Engineer: The target is a Salmonella enterica sulfate transporter, possibly just one domain of it: MTPQLTWTREAGTLMLAGELDQDVLTPLWDARVEAMTGVTRIDLSQISRVDTGGLALLAHLVNQAKKTGQCRVAVWR

The starting antibody Fv, numbered sequentially along each chain, is: VH: QVQLVQSGAEVRKPGASVKVSCKASGDTFIVLGTSWVRQAPGQGLEWMGGILPANEEPNYAQAFQGRVTITANESTSTAYMELSSLRSEDTAIYYCAREGGIREGLAYWGAGTLVTVSS VL: DIQMTQSPSTLSASIGDRVTITCRASEGIDNYLAWYQQKPGKAPKLLIYKASNLQSGAPSRFSGSGSGTDFTLTISSLQPDDFATYYCQQDYTEIFTFGGGTKLEIK

The two are predicted to dock like this:
């Protein structure tokens, strides 16, 4: 699979899919306010790879969500 | 790029509790997990539990549920493992270990903490 | 918890041999399988993650394969430094488990 990143939001969960790396993360970064609206859970179970840029983005999103409430990260299935 | 420093050896009597610390330095992220793994003399590796700093709820192996408590302090980059109701069978080296990437194995290990339980 | 079964428990081999060690999961774990090397008195060292990815710093003679339930660690040409105990470990679920270990001894 070529590097790509997609996301969807359902019932307070932001579901990420694909690869979360610095070459493809910019669309999610630009959309971060809208994507994280009402989000209390980030689901990474469909993410296959995360580089250092992706780790930094995730930490930011988690901290952003925690300002409005709890945020859990789901890594495993 | 991560170094894990564990607290020193402990001696305890049966029935007591022990708390081991694990301080991380270097490039750490709140979305990478820390695990506690023990090894009794001459035995294999046994995963006890782990914690993702971003989440407040740890996960425990079934064999340790009810006896182990794992916590983390983000401000000090330190994880803790407390084991209660100690028995002689709990004599082991206790390691902390951290992921190098999400679901990419435990890349960083502490040197281990010897816990001896004897009457 | 997912059970991980390693075989053999002990393996004797000579320098230069091709060595294989197997690991079987009690249920499907996709490719979420890591391999570790441990020498006496030392902490384990990660060799392979996600079944087949060589960890930075690990010798290229180590390779991993498999998916689902059956996994293999291969050493293409055994070196003196490779006599150690090897463990598999799954991180498919939030409850990790190690295999029982395979001790690799000089023949």
């Amino acid at each position: 699979m070529t590097p790509q990143l997609t996301w969807t939001r359902e019932a307070g969960t932001l579901m990420l899919a694909g690869e979360l790396d610095q070459d493809v993360l910019t669309p999610l970064w630009d959309a971060r306010v809208e994507a994280m609206t009402g989000v209390t859970r980030i689901d990474l179970s469909q993410i296959s790879r995360v580089d250092t840029g992706g780790l930094a983005l995730l930490a930011h999103l988690v901290n952003q969500a925690k300002k409005t409430g709890q945020c859990r990260v789901a890594v495993w299935r | 790029q991560v170094q894990l420093v564990q607290s020193g050896a402990e001696v305890r009597k049966p029935g007591a509790s022990v708390k081991v610390s694990c301080k991380a330095s270097g490039d750490t992220f709140i979305v990478l997990g820390t695990s506690w793994v023990r090894q009794a003399p001459g035995q294999g590796l046994e995963w006890m539990g782990g914690i993702l700093p971003a989440n407040e709820e740890p996960n425990y192996a079934q064999a340790f549920q009810g006896r182990v408590t794992i916590t983390a302090n983000e401000s000090t980059s330190t994880a803790y493992m407390e084991l209660s109701s100690l028995r002689s069978e709990d004599t082991a080296i206790y390691y902390c270990a951290r992921e190098g990437g999400i679901r990419e194995g435990l890349a960083y290990w502490g040197a281990g903490t010897l816990v001896t339980v004897s009457s | 918890d997912i059970q991980m079964t390693q075989s053999p428990s002990t393996l004797s081999a000579s320098i230069g041999d091709r060595v294989t060690i197997t690991c079987r999961a009690s249920e499907g774990i996709d490719n979420y399988l890591a391999w570790y090397q441990q020498k006496p008195g030392k902490a384990p060292k990660l060799l392979i993650y996600k079944a087949s990815n060589l960890q930075s710093g690990a010798p290229s003679r180590f390779s991993g394969s498999g998916s689902g339930t059956d996994f293999t660690l291969t050493i293409s040409s055994l070196q003196p430094d490779d006599f150690a105990t090897y463990y598999c470990q799954q991180d498919y679920t939030e409850i990790f488990t190690f295999g029982g270990g395979t001790k690799l001894e000089i023949k």

Where does it sit?

Analyst: Heavy-chain CDR-H1 lies against a target helix running through L55, A59 and K66. CDR-H2 meets the target strand at R72 and V73, while CDR-H3 and the light chain reach target loops around V50 and W76. All structures and binding changes here come from a model's assessment of each variant's interface, not from measurement.

Engineer: The first trial is heavy-chain N55E with light-chain E94I. What happens?

Analyst: Predicted binding is much weaker. Heavy-chain N55 starts out hydrogen-bonded to the target's V73 backbone, and light-chain E94 rests against target W76. The variant has no reliable placement, so neither replacement can be singled out.

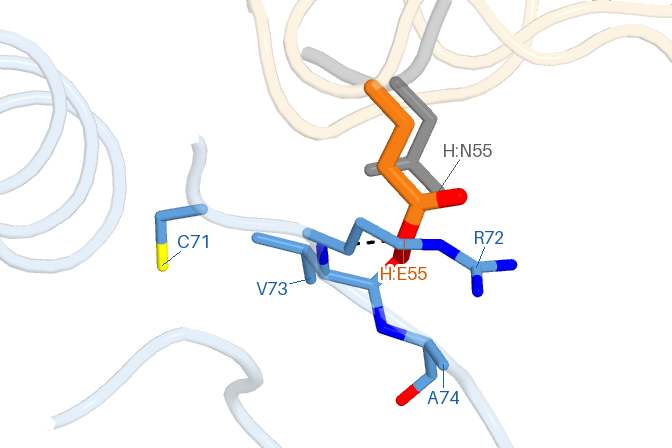
Heavy-chain N55E near target R72 and V73, with the old side chain gray, the new one orange and the target blue. These views use one predicted model apiece and draw its polar contacts as dashes; the text goes by what most predictions agree on, which may be fewer bonds.

Engineer: What about heavy-chain F29L+L52F+P53A with light-chain Y92F?

Analyst: It scores far below the incumbent, our best design so far. Heavy-chain F29 and L52 ordinarily cover target L55, A56 and V73. The replacements stay hydrophobic, yet the model cannot settle on a pose.

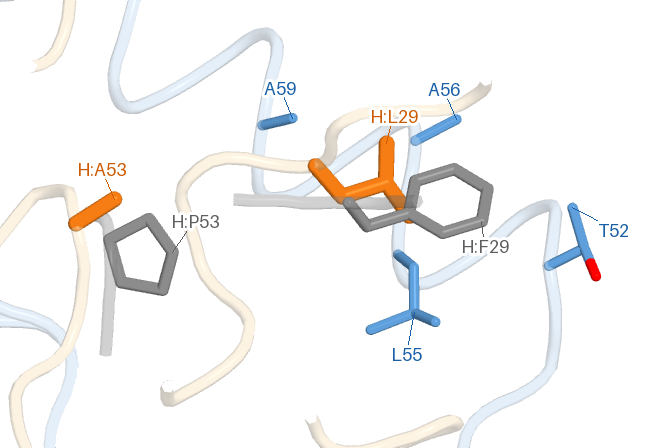
Heavy-chain F29L+P53A beside target T52, L55, A56 and A59.

Engineer: And heavy-chain I30Y+A54Q with light-chain Y92T+E94Y?

Analyst: That is expected to hurt badly. Heavy-chain I30 and A54 sit against the target helix, where larger side chains might crowd, but the new pose is too uncertain to tell.

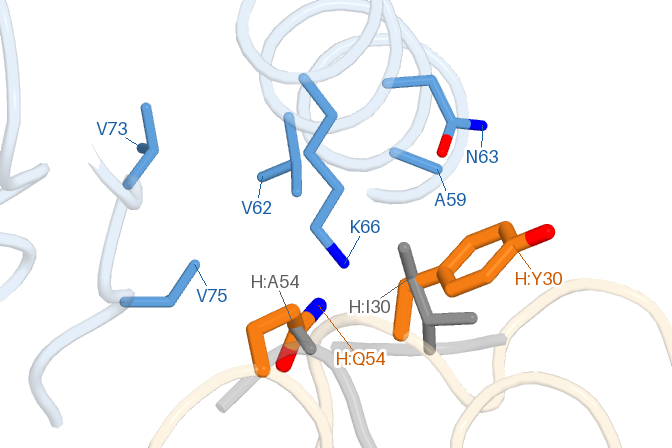
Heavy-chain I30Y+A54Q near target A59, V62 and K66.

Engineer: How does heavy-chain T28F+V31I+G33L+P58A fare?

Analyst: Computed binding goes up, making this the incumbent. In CDR-H1, F28 covers target T52, L55 and A56, where threonine had no steady contact. Heavy-chain I31 extends from target L58 to L55, A59 and V62, although heavy-chain F29 loses L55. The other replacements make no steady contact. Burying more of this hydrophobic helix face plausibly explains the gain.

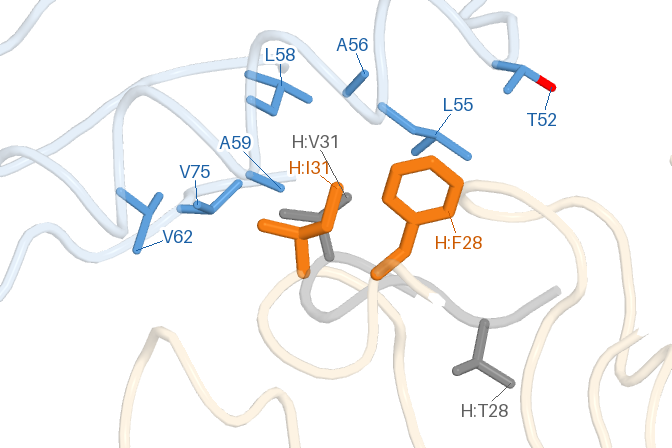
Heavy-chain T28F+V31I against target T52, L55, L58 and V62.

Engineer: From there, what does heavy-chain L32K+L52V+E56Y+R103K do?

Analyst: It scores below the incumbent. Heavy-chain V52 and K103 gain contact with target R77, and heavy-chain Y56 with target R72, so added contacts don't explain the drop. Heavy-chain K32 does put a charge near the target's oily L55, which may be costly.

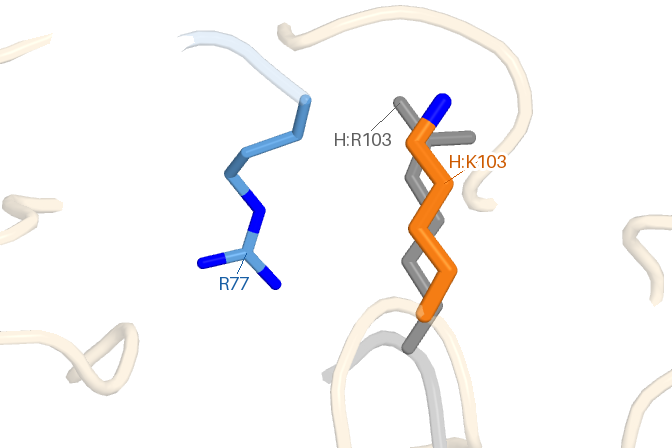
Heavy-chain R103K beside target R77.

Engineer: And heavy-chain L33F+E104Q?

Analyst: The pair is predicted to be advantageous and is carried forward. Heavy-chain F33 reaches target W76, which leucine did not. In CDR-H3, E104 only grazed target V50, whereas Q104 hydrogen-bonds to its backbone and lies against target R49. An amide can donate a hydrogen bond that a carboxylate cannot. Either replacement could be responsible, despite a lost salt bridge between heavy-chain E74 and target K66.

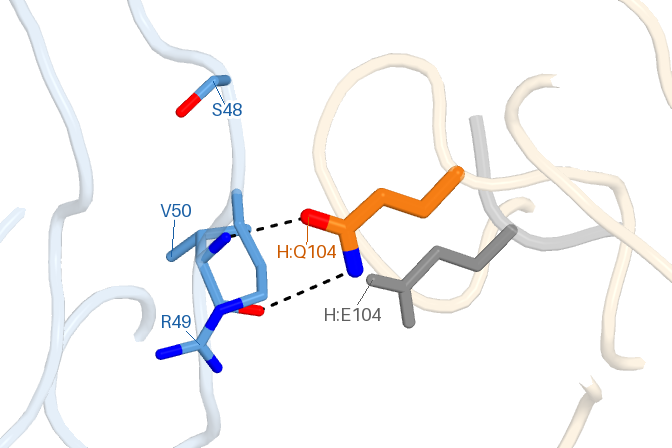
Heavy-chain E104Q beside target S48, R49 and V50.

Engineer: What comes of heavy-chain F28S+I30L with light-chain T93D+F96L?

Analyst: Computed binding falls sharply. Heavy-chain S28 only brushes target L55, and heavy-chain L30 keeps just target V62. Light-chain L96 leaves target W76, which also loses its backbone hydrogen bonds with light-chain positions 91 and 93. Both the helix and the tryptophan lose cover, a likely cause.

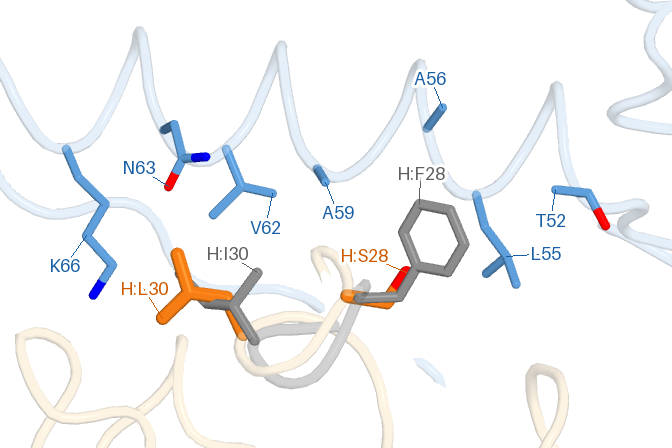
Heavy-chain F28S+I30L along target L55, A59, V62 and K66.

Engineer: How about heavy-chain I30L+A54V+E56D+A107E?

Analyst: Predicted binding is stronger, so this becomes the incumbent. Heavy-chain V54 trades a backbone hydrogen bond to target K66 for nonpolar contact with target V73. Heavy-chain L30 keeps only K66, while framework E74 regains its salt bridge there. Heavy-chain F28 adds target A59; heavy-chain D56 and E107 make no steady contact. I30L also appeared in the previous, unfavorable trial, so its own effect is unclear.

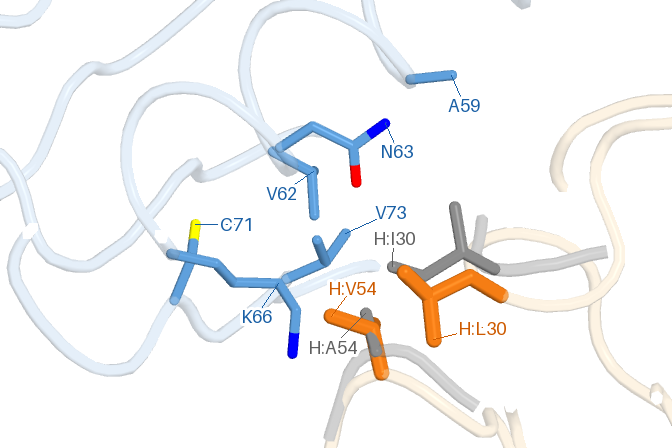
Heavy-chain I30L+A54V near target V62, K66 and V73.

Engineer: Next is heavy-chain I31V+L32Q+Q104N with light-chain Y92S.

Analyst: That is predicted to be very damaging. Heavy-chain V31 gives up target L55 and V62, and heavy-chain Q32 sets a polar group against L55. Heavy-chain N104 loses the hydrogen bond to target V50, perhaps because it is one carbon shorter. Light-chain S92 drops a marginal contact with target W76.

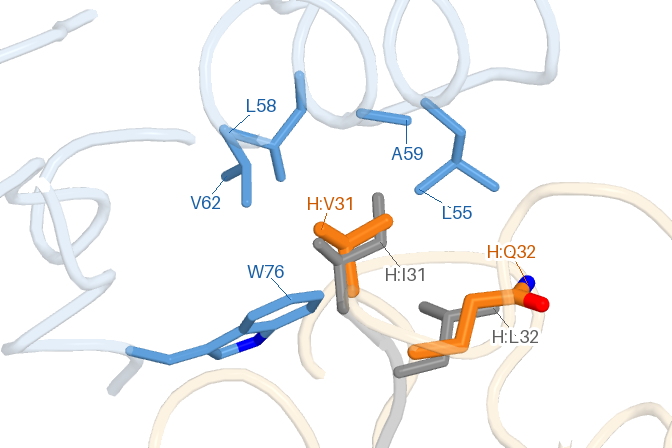
Heavy-chain I31V+L32Q near target L55, L58, A59 and V62.

Engineer: And heavy-chain L52N with light-chain Y32K+Y92G+T93I?

Analyst: It scores well below the incumbent, with no dependable pose. Heavy-chain L52 had given target V73 a hydrophobic partner, and light-chain T93 had a backbone hydrogen bond to target W76. Which replacement matters is unresolved.

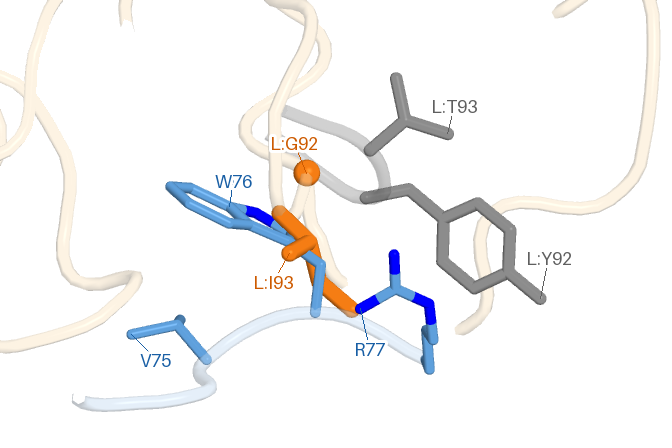
Light-chain Y92G+T93I, overlaid on the incumbent's pose, near target V75, W76 and R77.

Engineer: What of heavy-chain L30P with light-chain F96S?

Analyst: Computed binding goes down. Heavy-chain P30 no longer meets target K66, and light-chain S96 lets go of target W76. Proline also constrains the backbone, and serine offers little surface to a tryptophan, so either could contribute.

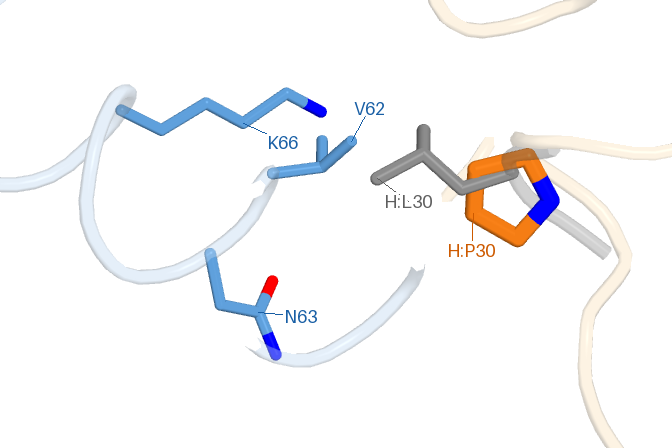
Heavy-chain L30P near target V62, N63 and K66.

Engineer: And heavy-chain E57K+Q104S?

Analyst: Predicted binding is far weaker. Reversing the charge at heavy-chain 57 removes its salt bridge with target R72, and heavy-chain S104 loses the bond to target V50. The pose shifts, and heavy-chain F33 and L52 leave target W76 and V73. Those polar links may help hold the antibody in register.

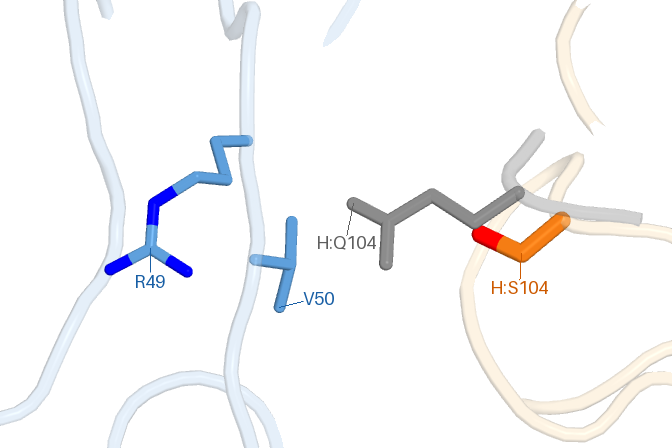
Heavy-chain Q104S beside target R49 and V50.

Engineer: How does heavy-chain F28Y+L52I+N55F+R103Y compare?

Analyst: It is expected to hurt considerably. Heavy-chain Y28 loses target T52, and heavy-chain I52 moves from target V73 to V75 and W76. Heavy-chain F55 lacks asparagine's amide and its hydrogen bond to V73, and the salt bridge to target R72 disappears. Heavy-chain Y103 preserves arginine's contacts, so the losses elsewhere look more suspect.

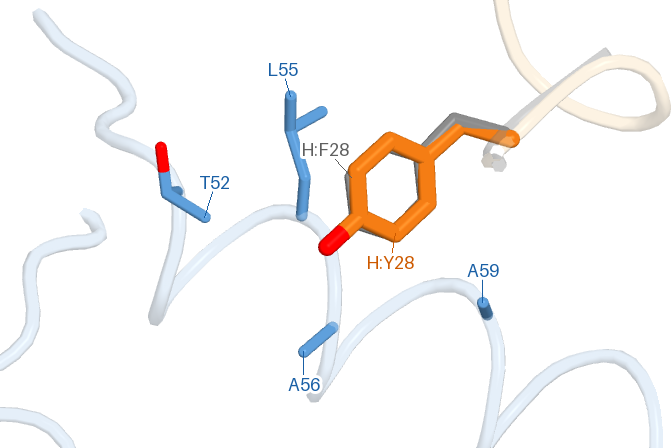
Heavy-chain F28Y against target T52, L55, A56 and A59.

Engineer: What about heavy-chain N55D+I102Q+R103Y with light-chain F96R?

Analyst: Computed binding drops steeply, and no trustworthy placement emerges. Heavy-chain I102 had nestled among target L44, V50 and V75, and light-chain F96 against target W76. Polar side chains may suit those spots poorly, and heavy-chain D55 also lacks the amide.

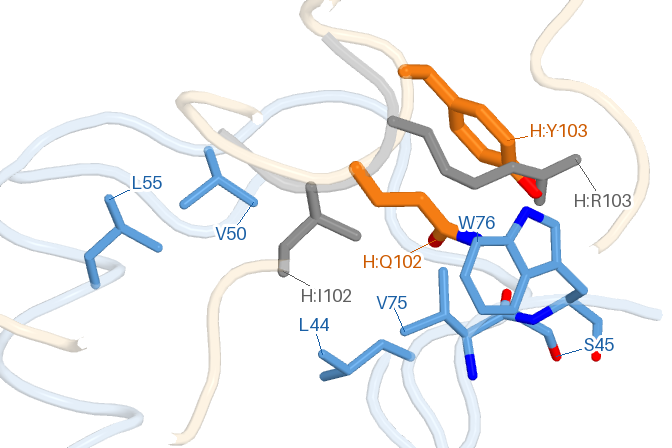
Heavy-chain I102Q+R103Y, overlaid on the incumbent's pose, near target L44, V50, V75 and W76.

Engineer: And heavy-chain F28W+L30F+F33I with light-chain Y32P?

Analyst: The variant scores far below the incumbent. Heavy-chain W28 loses the helix, although heavy-chain F30 picks up target A59 and V62. Heavy-chain I33 leaves target W76, and light-chain P32 loses a faint touch on target I47. Contacts with target R72, V73 and V75 go too, suggesting a wider disturbance.

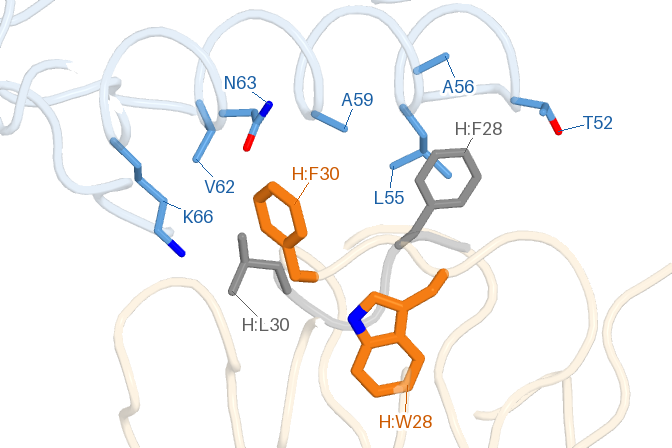
Heavy-chain F28W+L30F along target L55, A59, V62 and K66.

Engineer: What does heavy-chain L30I+F33H give?

Analyst: Predicted binding is weaker. Heavy-chain I30 still meets target K66 and heavy-chain H33 still meets target W76, so the contacts don't explain it. The more polar histidine may be a poorer partner for tryptophan.

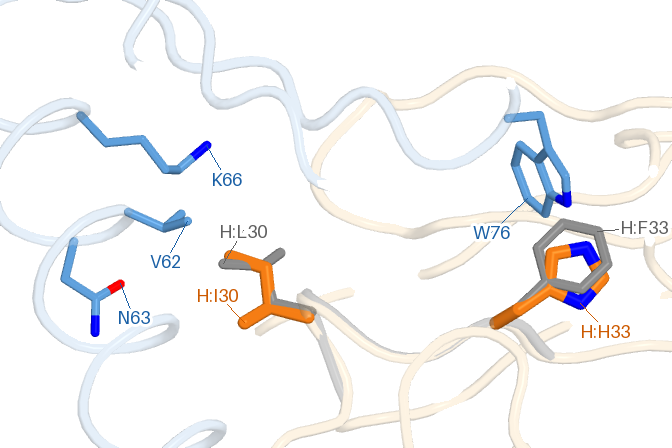
Heavy-chain L30I+F33H near target K66 and W76.

Engineer: And heavy-chain F28W+I102L with light-chain T93D+F96W?

Analyst: This is predicted to be highly damaging. Heavy-chain W28 stays on the helix here but misses target T52, and heavy-chain L102 loses target V75. Light-chain D93 and W96 both leave target W76, and light-chain D91 loses its hydrogen bond there. Shape seems to matter as well as hydrophobicity.

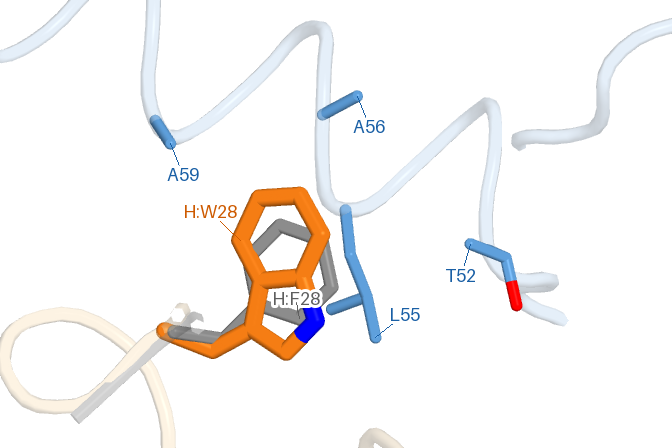
Heavy-chain F28W against target T52, L55, A56 and A59.

Engineer: Which design comes out best overall?

Analyst: The one carrying heavy-chain T28F+I30L+V31I+G33F+A54V+E56D+P58A+E104Q+A107E, with the light chain unchanged. Its predicted binding is far stronger than at the start, and its interface is modelled with confidence.

Its sequence is: VH: QVQLVQSGAEVRKPGASVKVSCKASGDFFLILFTSWVRQAPGQGLEWMGGILPVNDEANYAQAFQGRVTITANESTSTAYMELSSLRSEDTAIYYCAREGGIRQGLEYWGAGTLVTVSS VL: DIQMTQSPSTLSASIGDRVTITCRASEGIDNYLAWYQQKPGKAPKLLIYKASNLQSGAPSRFSGSGSGTDFTLTISSLQPDDFATYYCQQDYTEIFTFGGGTKLEIK

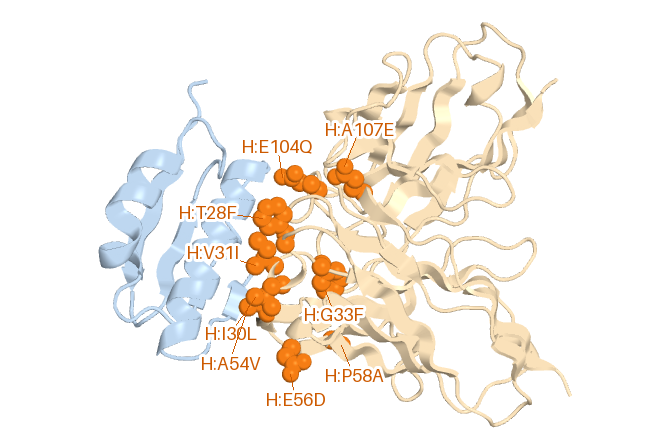
The final complex, with the target pale blue, the binder pale orange and side chains that differ from the start as orange spheres.

Engineer: So what does this target want from a binder?

Analyst: Since the replacements came in groups, individual preferences are inferences. The predictions favor fitted hydrophobic cover on the target helix from T52 to V62, supplied by heavy-chain F28, I31 and L32. They also favor heavy-chain I102 among target L44, V50 and V75, and heavy-chain L52 and V54 on target V73. Target W76 is best flanked by phenylalanines at heavy-chain 33 and light-chain 96, with backbone hydrogen bonds from light-chain D91 and T93.

Around those patches, they favor heavy-chain N55, R103 and Q104 bonding to the backbone of target V73, V75 and V50, respectively, and acidic heavy-chain E57 and E74 facing target R72 and K66. They argue against shortening heavy-chain Q104, reversing the charge of heavy-chain E57, putting polar groups on the hydrophobic patches, or swapping the fitted phenylalanines for either smaller or bulkier side chains.